# Binder recognition of the nitrite reductase small subunit

The target is the small subunit of nitrite reductase (NAD(P)H) from Mycobacteriales.

Target sequence: MSVIDAQIAKLDSERLEWTSACPLSHLIPGRGVAVLLRGGEQVALFLLEDGTLRAVGNFDPYGRASVMSRGLVGDRDGEPIVVSPLLKQAFSLVDGRALDDESVSLPVYEIRVWAGVVQVHSTIRAVESVS

Starting design, a minibinder of 70 residues: SIKLAEYKVKLESGDEIIAEIYKENGIYYVYVTANDEMGINYNAEDEEEAKEAVEEKIEVAKELIELLNQ

The predicted pose of the binder on its target:
Amino acid sequence: MSVIDAQIAKLDSERLEWTSACPLSHLIPGRGVAVLLRGGEQVALFLLEDGTLRAVGNFDPYGRASVMSRGLVGDRDGEPIVVSPLLKQAFSLVDGRALDDESVSLPVYEIRVWAGVVQVHSTIRAVESVS
Amino acid sequence: SIKLAEYKVKLESGDEIIAEIYKENGIYYVYVTANDEMGINYNAEDEEEAKEAVEEKIEVAKELIELLNQ
Repeated sequence: MSVIDAQIAKLDSERLEWTSACPLSHLIPGRGVAVLLRGGEQVALFLLEDGTLRAVGNFDPYGRASVMSRGLVGDRDGEPIVVSPLLKQAFSLVDGRALDDESVSLPVYEIRVWAGVVQVHSTIRAVESVS
Repeated sequence: SIKLAEYKVKLESGDEIIAEIYKENGIYYVYVTANDEMGINYNAEDEEEAKEAVEEKIEVAKELIELLNQ
């Protein structure tokens, strides 16, 4: 396999790692939608009031149910957060951590917009401090 | 969980949309996928709501396919 052939195979693999969630025009600022990834993972996808897209795991580890997409979006000191509809725990939409217990976190997912479609990466976003 | 229903719609483009209803712990889960490229889901409180959501989410899937093929 040539270097060019390996690069083409890598590009095809990357295309398959994205899951289409919904048309961008369907998102409502301050509200979430649920996304089903390959393999059965559920993601909560949010459009923030400033136009930013954020994605975290849909499973609430405190309430033990996949409900985060129905959470209340807000902020704490300028950091976007989501509050679970079940037990009212708050999680950062930036890094997924629970605000009152930093040992608990939601997985964070990468998002892009392609051809008017909001897409979520099929794997958990790498920690930025890994280099 | 218990699979209650499956719907398949094949479009003229060759794309296939699959919609499924599952029940687990009193919740009805609606999943709509196409070509392993999209994952639309909706949680319903009863079977009638789930069936209505299937129709709506299949139309969303068709819209996504059109957008991605532009």

The site on the target includes the strand segments Trp18 to Pro23 and Ala34 to Leu36, together with Trp114 and Val117. It also holds polar side chains, among them His26, Gln42 and Ser66, and the positively charged Arg15, Arg38 and Arg70.

None of these binders has been made or assayed, and all structures and outcomes are computed. Each candidate carries one substitution and is compared with the current lead, the best design up to that point. The first lead is the starting design, which cannot be placed on the target with confidence.

## The binder's helix and loop

The p.Val60Ile variant is assessed, and the predicted verdict is detrimental. The substitution enlarges a branched, nonpolar side chain in the binder's helix by one carbon. Neither version has a reliable position on the target, so no contact accounts for the difference.

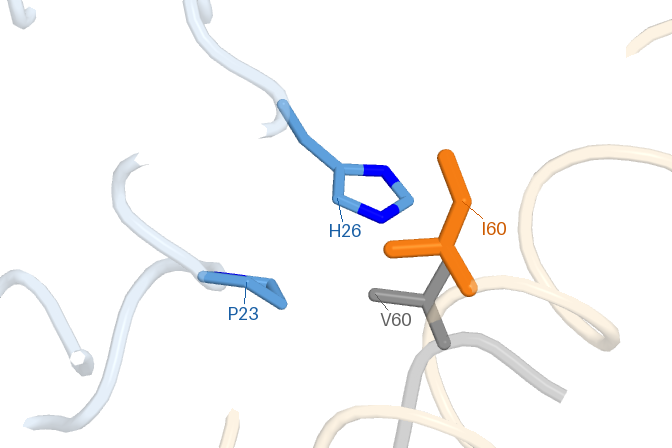
The binder's p.Val60Ile is shown with the old side chain in gray, the new one in orange, and target residues Pro23 and His26 in blue. Dashes in these pictures mark polar contacts in a single prediction; the text goes by what most predictions agree on, which may be fewer bonds.

For p.Asp36Arg, the computed effect on binding is unfavorable. A short acidic side chain in a binder loop becomes long and basic. Added positive charge may be unwelcome at a site bearing several arginines, but this is only an inference, since the placement is uncertain both before and after.

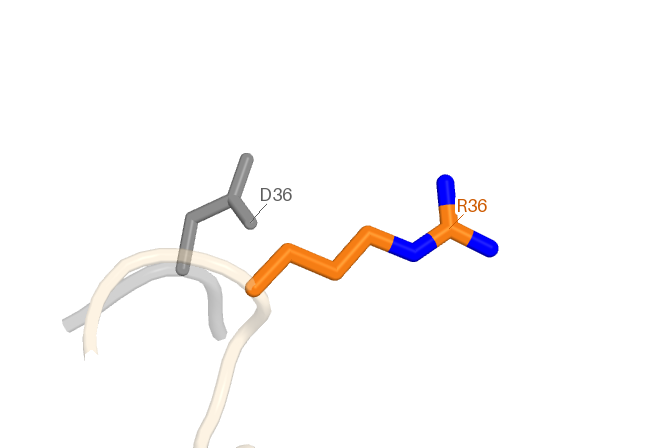
The p.Asp36Arg substitution is shown with the old binder laid onto the new pose, and no target residue is near enough to draw.

Following p.Glu63Pro, the target is expected to be bound less well than by the current lead. Again there is no dependable complex to inspect. Proline lacks the amide hydrogen that a helical backbone uses for hydrogen bonding, so it plausibly disturbs the binder's own helix. The starting design remains the lead.

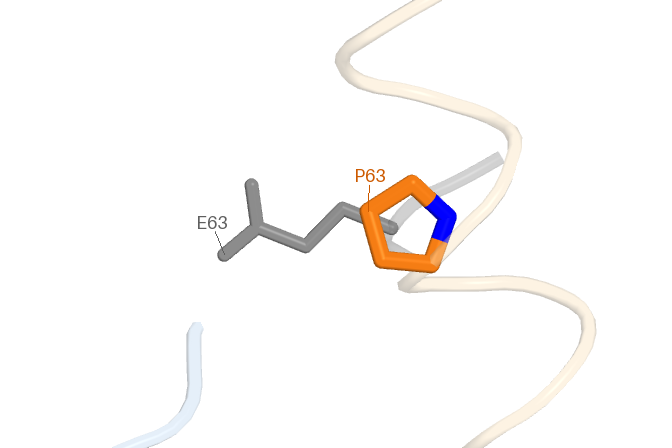
The p.Glu63Pro substitution appears with the old binder laid onto the new pose and no target residue in drawing range.

## The binder's fourth strand

With p.Met38Ile, the binder's predicted hold on the target tightens greatly, and this candidate becomes the current lead. The complex now takes a well-defined arrangement, in which the binder's fourth strand forms backbone hydrogen bonds with strands of the target.

Binder Ile38 itself only grazes target Thr19 and Ser20, which seems too little to explain so large a gain. An indirect effect is more plausible. Isoleucine branches at its beta carbon and favors an extended backbone more than methionine does, so it may hold the strand in a shape suited to pairing.

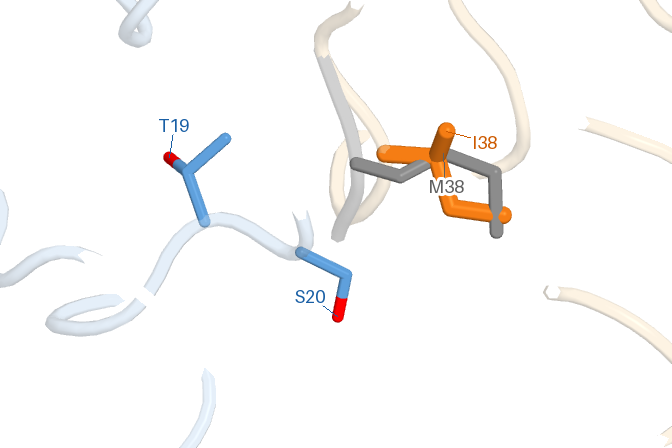
The p.Met38Ile substitution is shown beside target Thr19 and Ser20.

On assessment, the p.Gly39Ser variant is predicted to be strongly detrimental. In the lead, binder Gly39 makes backbone hydrogen bonds with target Ser20 and Leu36, linking the binder to separate target strands. With serine, the complex loses its definition. Such a close approach of backbones probably leaves little room for a side chain.

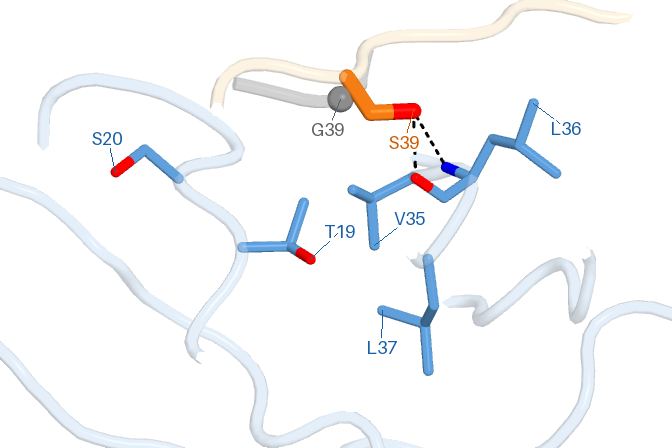
The p.Gly39Ser substitution is shown among target Thr19, Ser20, Val35, Leu36 and Leu37.

The modelled effect of p.Ile40Phe on binding is highly unfavorable. Binder Ile40 makes only glancing contact with target Ala21, Ala34 and Leu36, and the phenylalanine variant cannot be positioned reliably. Light contact need not mean that there is a cavity to fill. The rigid ring may be too bulky for this spot, and the strand also gives up a beta-branched residue.

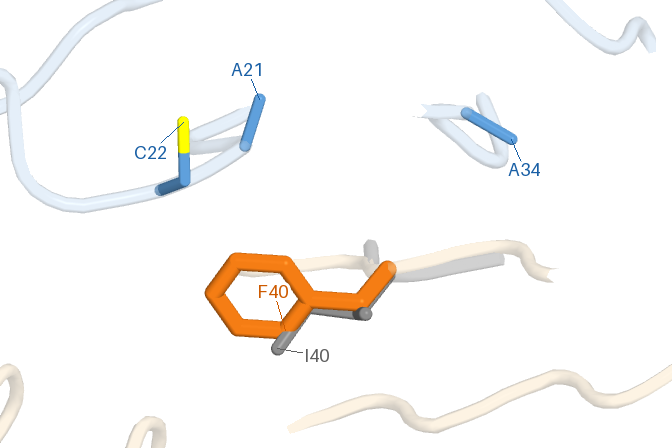
The p.Ile40Phe variant is laid onto the earlier design's pose, near target Ala21, Cys22 and Ala34.

## The end of the binder's helix

After p.Leu68Glu, the target is predicted to be bound far worse than by the current lead. Binder Leu68 rests against target Val117, whereas the glutamate variant has no settled placement. The likely cost is the exchange of a hydrophobic contact for a carboxylate, which is hard to strip of water beside a nonpolar surface.

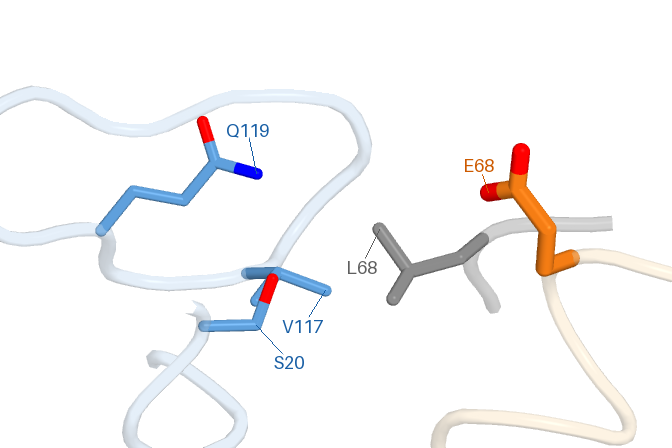
The p.Leu68Glu variant is laid onto the earlier design's pose, with target Ser20, Val117 and Gln119.

With p.Leu68Tyr, the modelled hold on the target loosens sharply. The same leucine contact with target Val117 gives way to an uncertain complex. Tyrosine keeps much nonpolar surface, but it is larger, flat and tipped with a hydroxyl. Together, the two substitutions suggest that this position prefers an aliphatic side chain of about leucine's size.

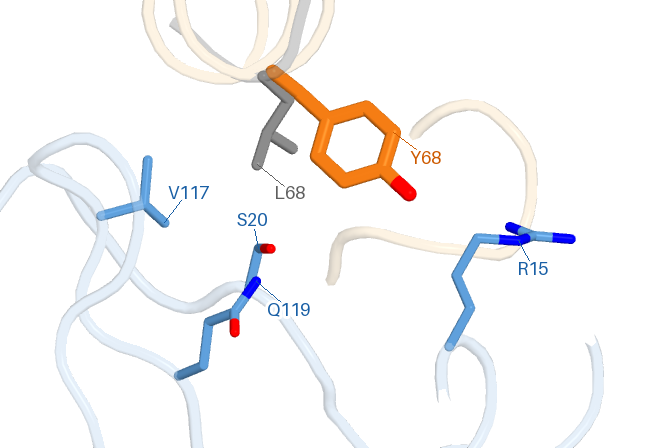
The p.Leu68Tyr variant is laid onto the earlier design's pose, with target Arg15, Ser20, Val117 and Gln119.

## Along the paired strands

The p.Gly39Thr variant receives a computed verdict of strongly detrimental. Glycine's backbone bonds to target Ser20 and Leu36 can no longer be assigned, because the binder's position becomes doubtful. Threonine ordinarily suits a strand well, so its sharing serine's fate supports the inference that space matters more here than strand preference.

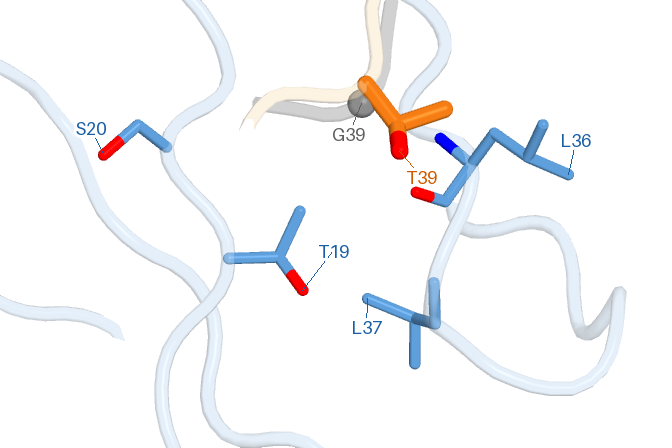
The p.Gly39Thr variant is laid onto the earlier design's pose, among target Thr19, Ser20, Leu36 and Leu37.

For p.Ile38Val, the predicted effect on binding is unfavorable. Valine brushes target Thr19 and Ser20 just as isoleucine does, so the contacts do not explain the decline. Both branched residues give a defined complex where methionine does not, which fits a role in shaping the strand. Isoleucine, which stays in the lead, may gain a little packing from its extra carbon.

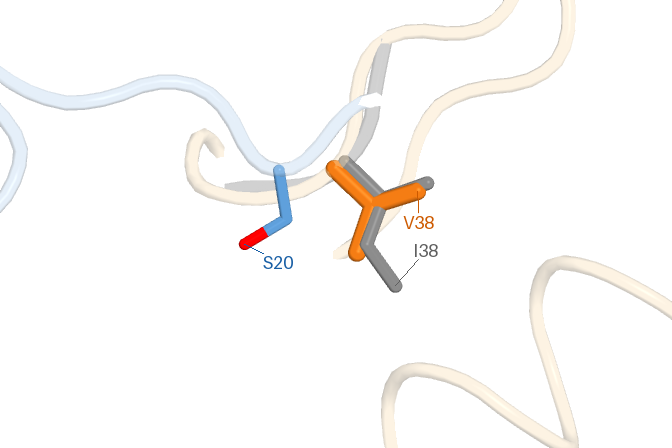
The p.Ile38Val substitution is shown next to target Ser20.

Following p.Asn41Lys, the target is expected to be bound much more weakly than by the current lead. Binder Asn41 pairs its backbone with target Ala34, lies against Ala34 and Val35, and forms a hydrogen bond to Gln42. With lysine, no trustworthy arrangement remains. A long, charged side chain is probably difficult to house so close to the paired strands.

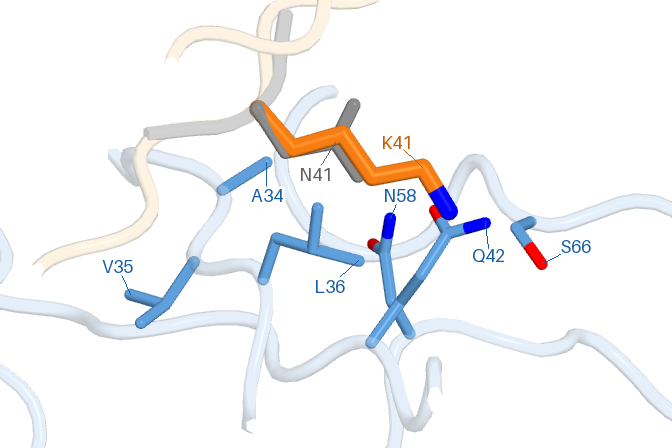
The p.Asn41Lys variant is laid onto the earlier design's pose, with target Ala34, Val35, Leu36, Gln42, Asn58 and Ser66.

## Side chains of the strand and helix

With p.Asn43Asp, the predicted hold tightens greatly, and the candidate becomes the current lead, retaining Ile38. Asn43, in the binder's fourth strand, forms hydrogen bonds to the backbone of target Ser66 and to Ser69, and leans on Arg70. Aspartate gives up those hydrogen bonds, sits against both Val67 and Arg70, and forms a salt bridge with the arginine. Nearby, binder Asn41 gains packing against target Gln42.

Asparagine and aspartate are almost the same size and shape, so the improvement most likely comes from placing a negative charge beside a positive one.

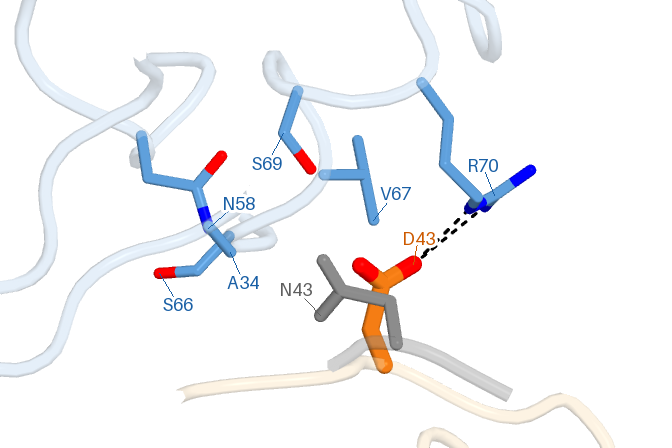
The p.Asn43Asp substitution is shown with target Ala34, Asn58, Ser66, Val67, Ser69 and Arg70.

The p.Leu64Val variant is assessed as inconsequential for predicted binding, and the lead keeps leucine. Either residue in the binder's helix nestles against target Cys22, Pro23 and Val117. Elsewhere, binder Asn41 gains hydrogen bonds to the backbone of target Val35 and Leu36 but loses its packing against Val35. Binder Val60 now reaches target Cys22, while binder Leu68 parts from target Trp114. These gains and losses may roughly cancel.

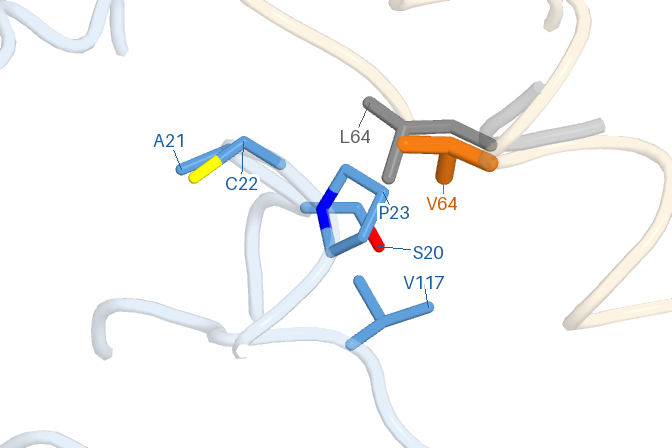
The p.Leu64Val substitution is shown with target Ser20, Ala21, Cys22, Pro23 and Val117.

The computed effect of p.Asp43Gln on binding is highly unfavorable. Glutamine still lies against target Arg70, but the salt bridge and the Val67 contact disappear. Binder Asn41 also loses its backbone bond with target Ala34 and its packing against Gln42. The longer, neutral side chain appears both to forfeit the charge attraction and to unsettle the neighboring strand pairing.

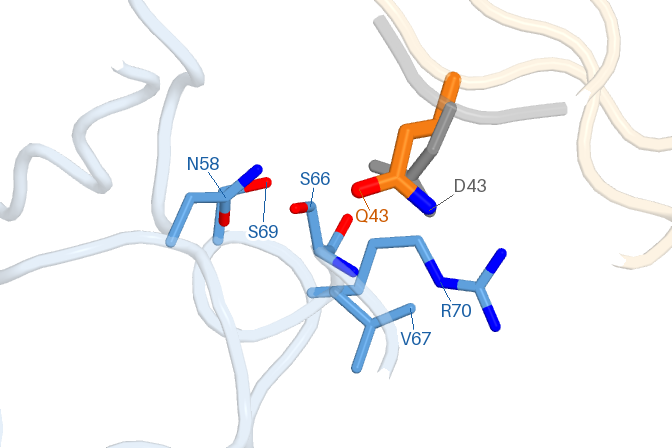
The p.Asp43Gln substitution is shown with target Asn58, Ser66, Val67, Ser69 and Arg70.

After p.Glu37Gln, the target is predicted to be bound about as well as by the current lead, which keeps glutamate. This binder strand residue loses its salt bridge with target Arg15 and preserves its backbone bond with target Ser20. Salt bridges thus seem to differ in value. This one may be more exposed to water than the bridge to Arg70, although the contacts alone cannot show that.

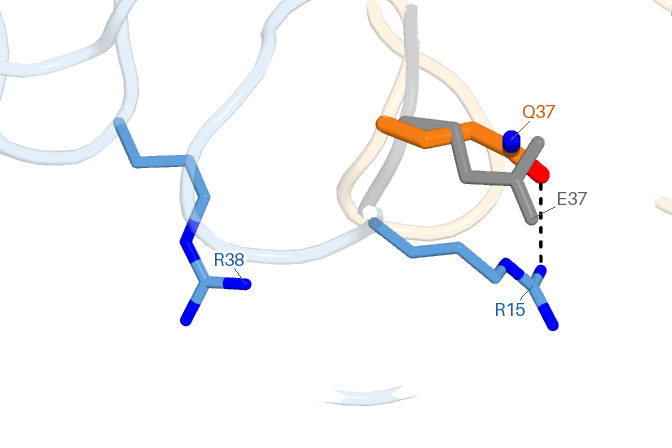
The p.Glu37Gln substitution is shown with target Arg15 and Arg38.

With p.Asp43Gly, the binder's modelled hold loosens greatly. The salt bridge and the packing against target Val67 and Arg70 shrink to a faint contact with Arg70. Farther away, binder Val60 loses contact with target His26, as does binder Leu68 with target Trp114. Asparagine, glutamine and glycine all rank far below aspartate here, which points to the carboxylate as the feature that matters.

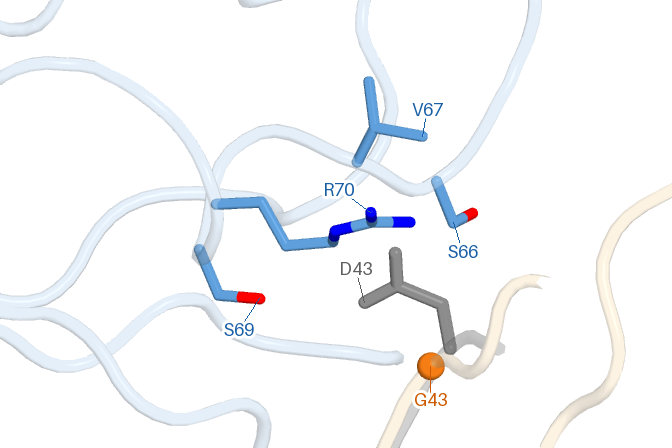
The p.Asp43Gly substitution is shown with target Ser66, Val67, Ser69 and Arg70.

The p.Asn41Ala variant receives a predicted verdict of beneficial and becomes the current lead. Before the substitution, binder Asn41 touches target Ala34, Val35, Leu36 and Gln42, with a hydrogen bond to Gln42 and a backbone bond to Ala34. Alanine keeps only the backbone bond and the packing with Ala34.

The loss of contacts does not itself explain a gain. One reading is that the amide costs more in crowding or lost hydration than it returns. A preference for a small, nonpolar residue would also fit the poor result with lysine.

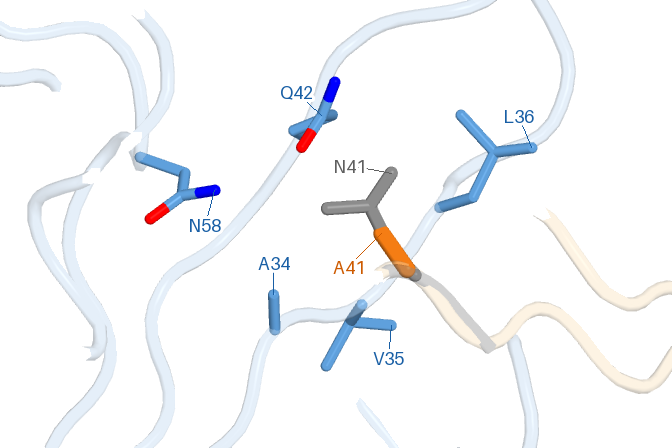
The p.Asn41Ala substitution is shown with target Ala34, Val35, Leu36, Gln42 and Asn58.

## The interface as a whole

The best design of the series is p.Met38Ile + p.Asn41Ala + p.Asn43Asp. It is predicted to bind far better than the starting design, and its interface is modelled with confidence.

Final sequence: SIKLAEYKVKLESGDEIIAEIYKENGIYYVYVTANDEIGIAYDAEDEEEAKEAVEEKIEVAKELIELLNQ

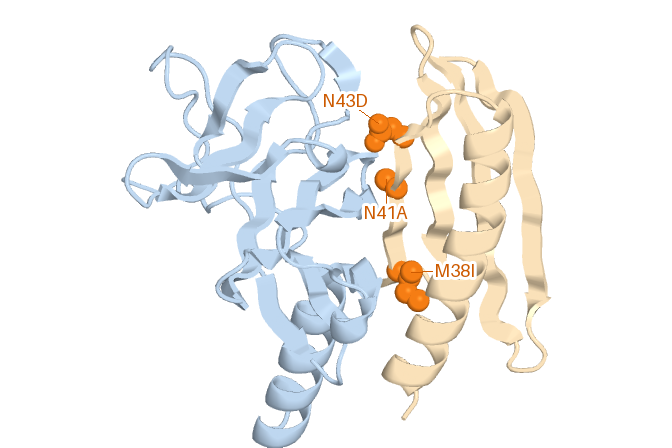
The whole final complex is shown with the target in pale blue, the binder in pale orange, and the side chains that differ from the start as orange spheres.

Against this target, the predictions favor a binder strand whose backbone pairs with target Ser20, Leu36 and Ala34. Along that strand, they prefer isoleucine at 38, glycine at 39, isoleucine over phenylalanine at 40, and a small alanine at 41. They strongly favor aspartate at 43, opposite target Arg70, whereas the charge of binder Glu37 appears dispensable.

The binder's helix supplies a nonpolar face, with Leu64, Leu67 and Leu68 together covering target Cys22, Pro23, Trp114 and Val117. Valine serves about equally well at 64, while leucine is the best residue tried at 68. Beside this patch, binder Val60 and Glu63 meet target His26. The final model also has binder Asp36 in a salt bridge with target Arg38, and binder Tyr29 and Tyr31 hydrogen-bonded to target Ser66 and Gln42 respectively, although no candidate tests the tyrosines.

The predictions argue against adding a side chain at binder position 39, an aromatic ring at 40, lysine at 41, a neutral residue at 43, and glutamate or tyrosine at 68. On the weaker evidence of poorly defined complexes, they also disfavor arginine at 36, isoleucine at 60 and proline at 63. Overall, they favor close backbone pairing with small residues where room seems short, an aliphatic helix face, and a carboxylate beside target Arg70.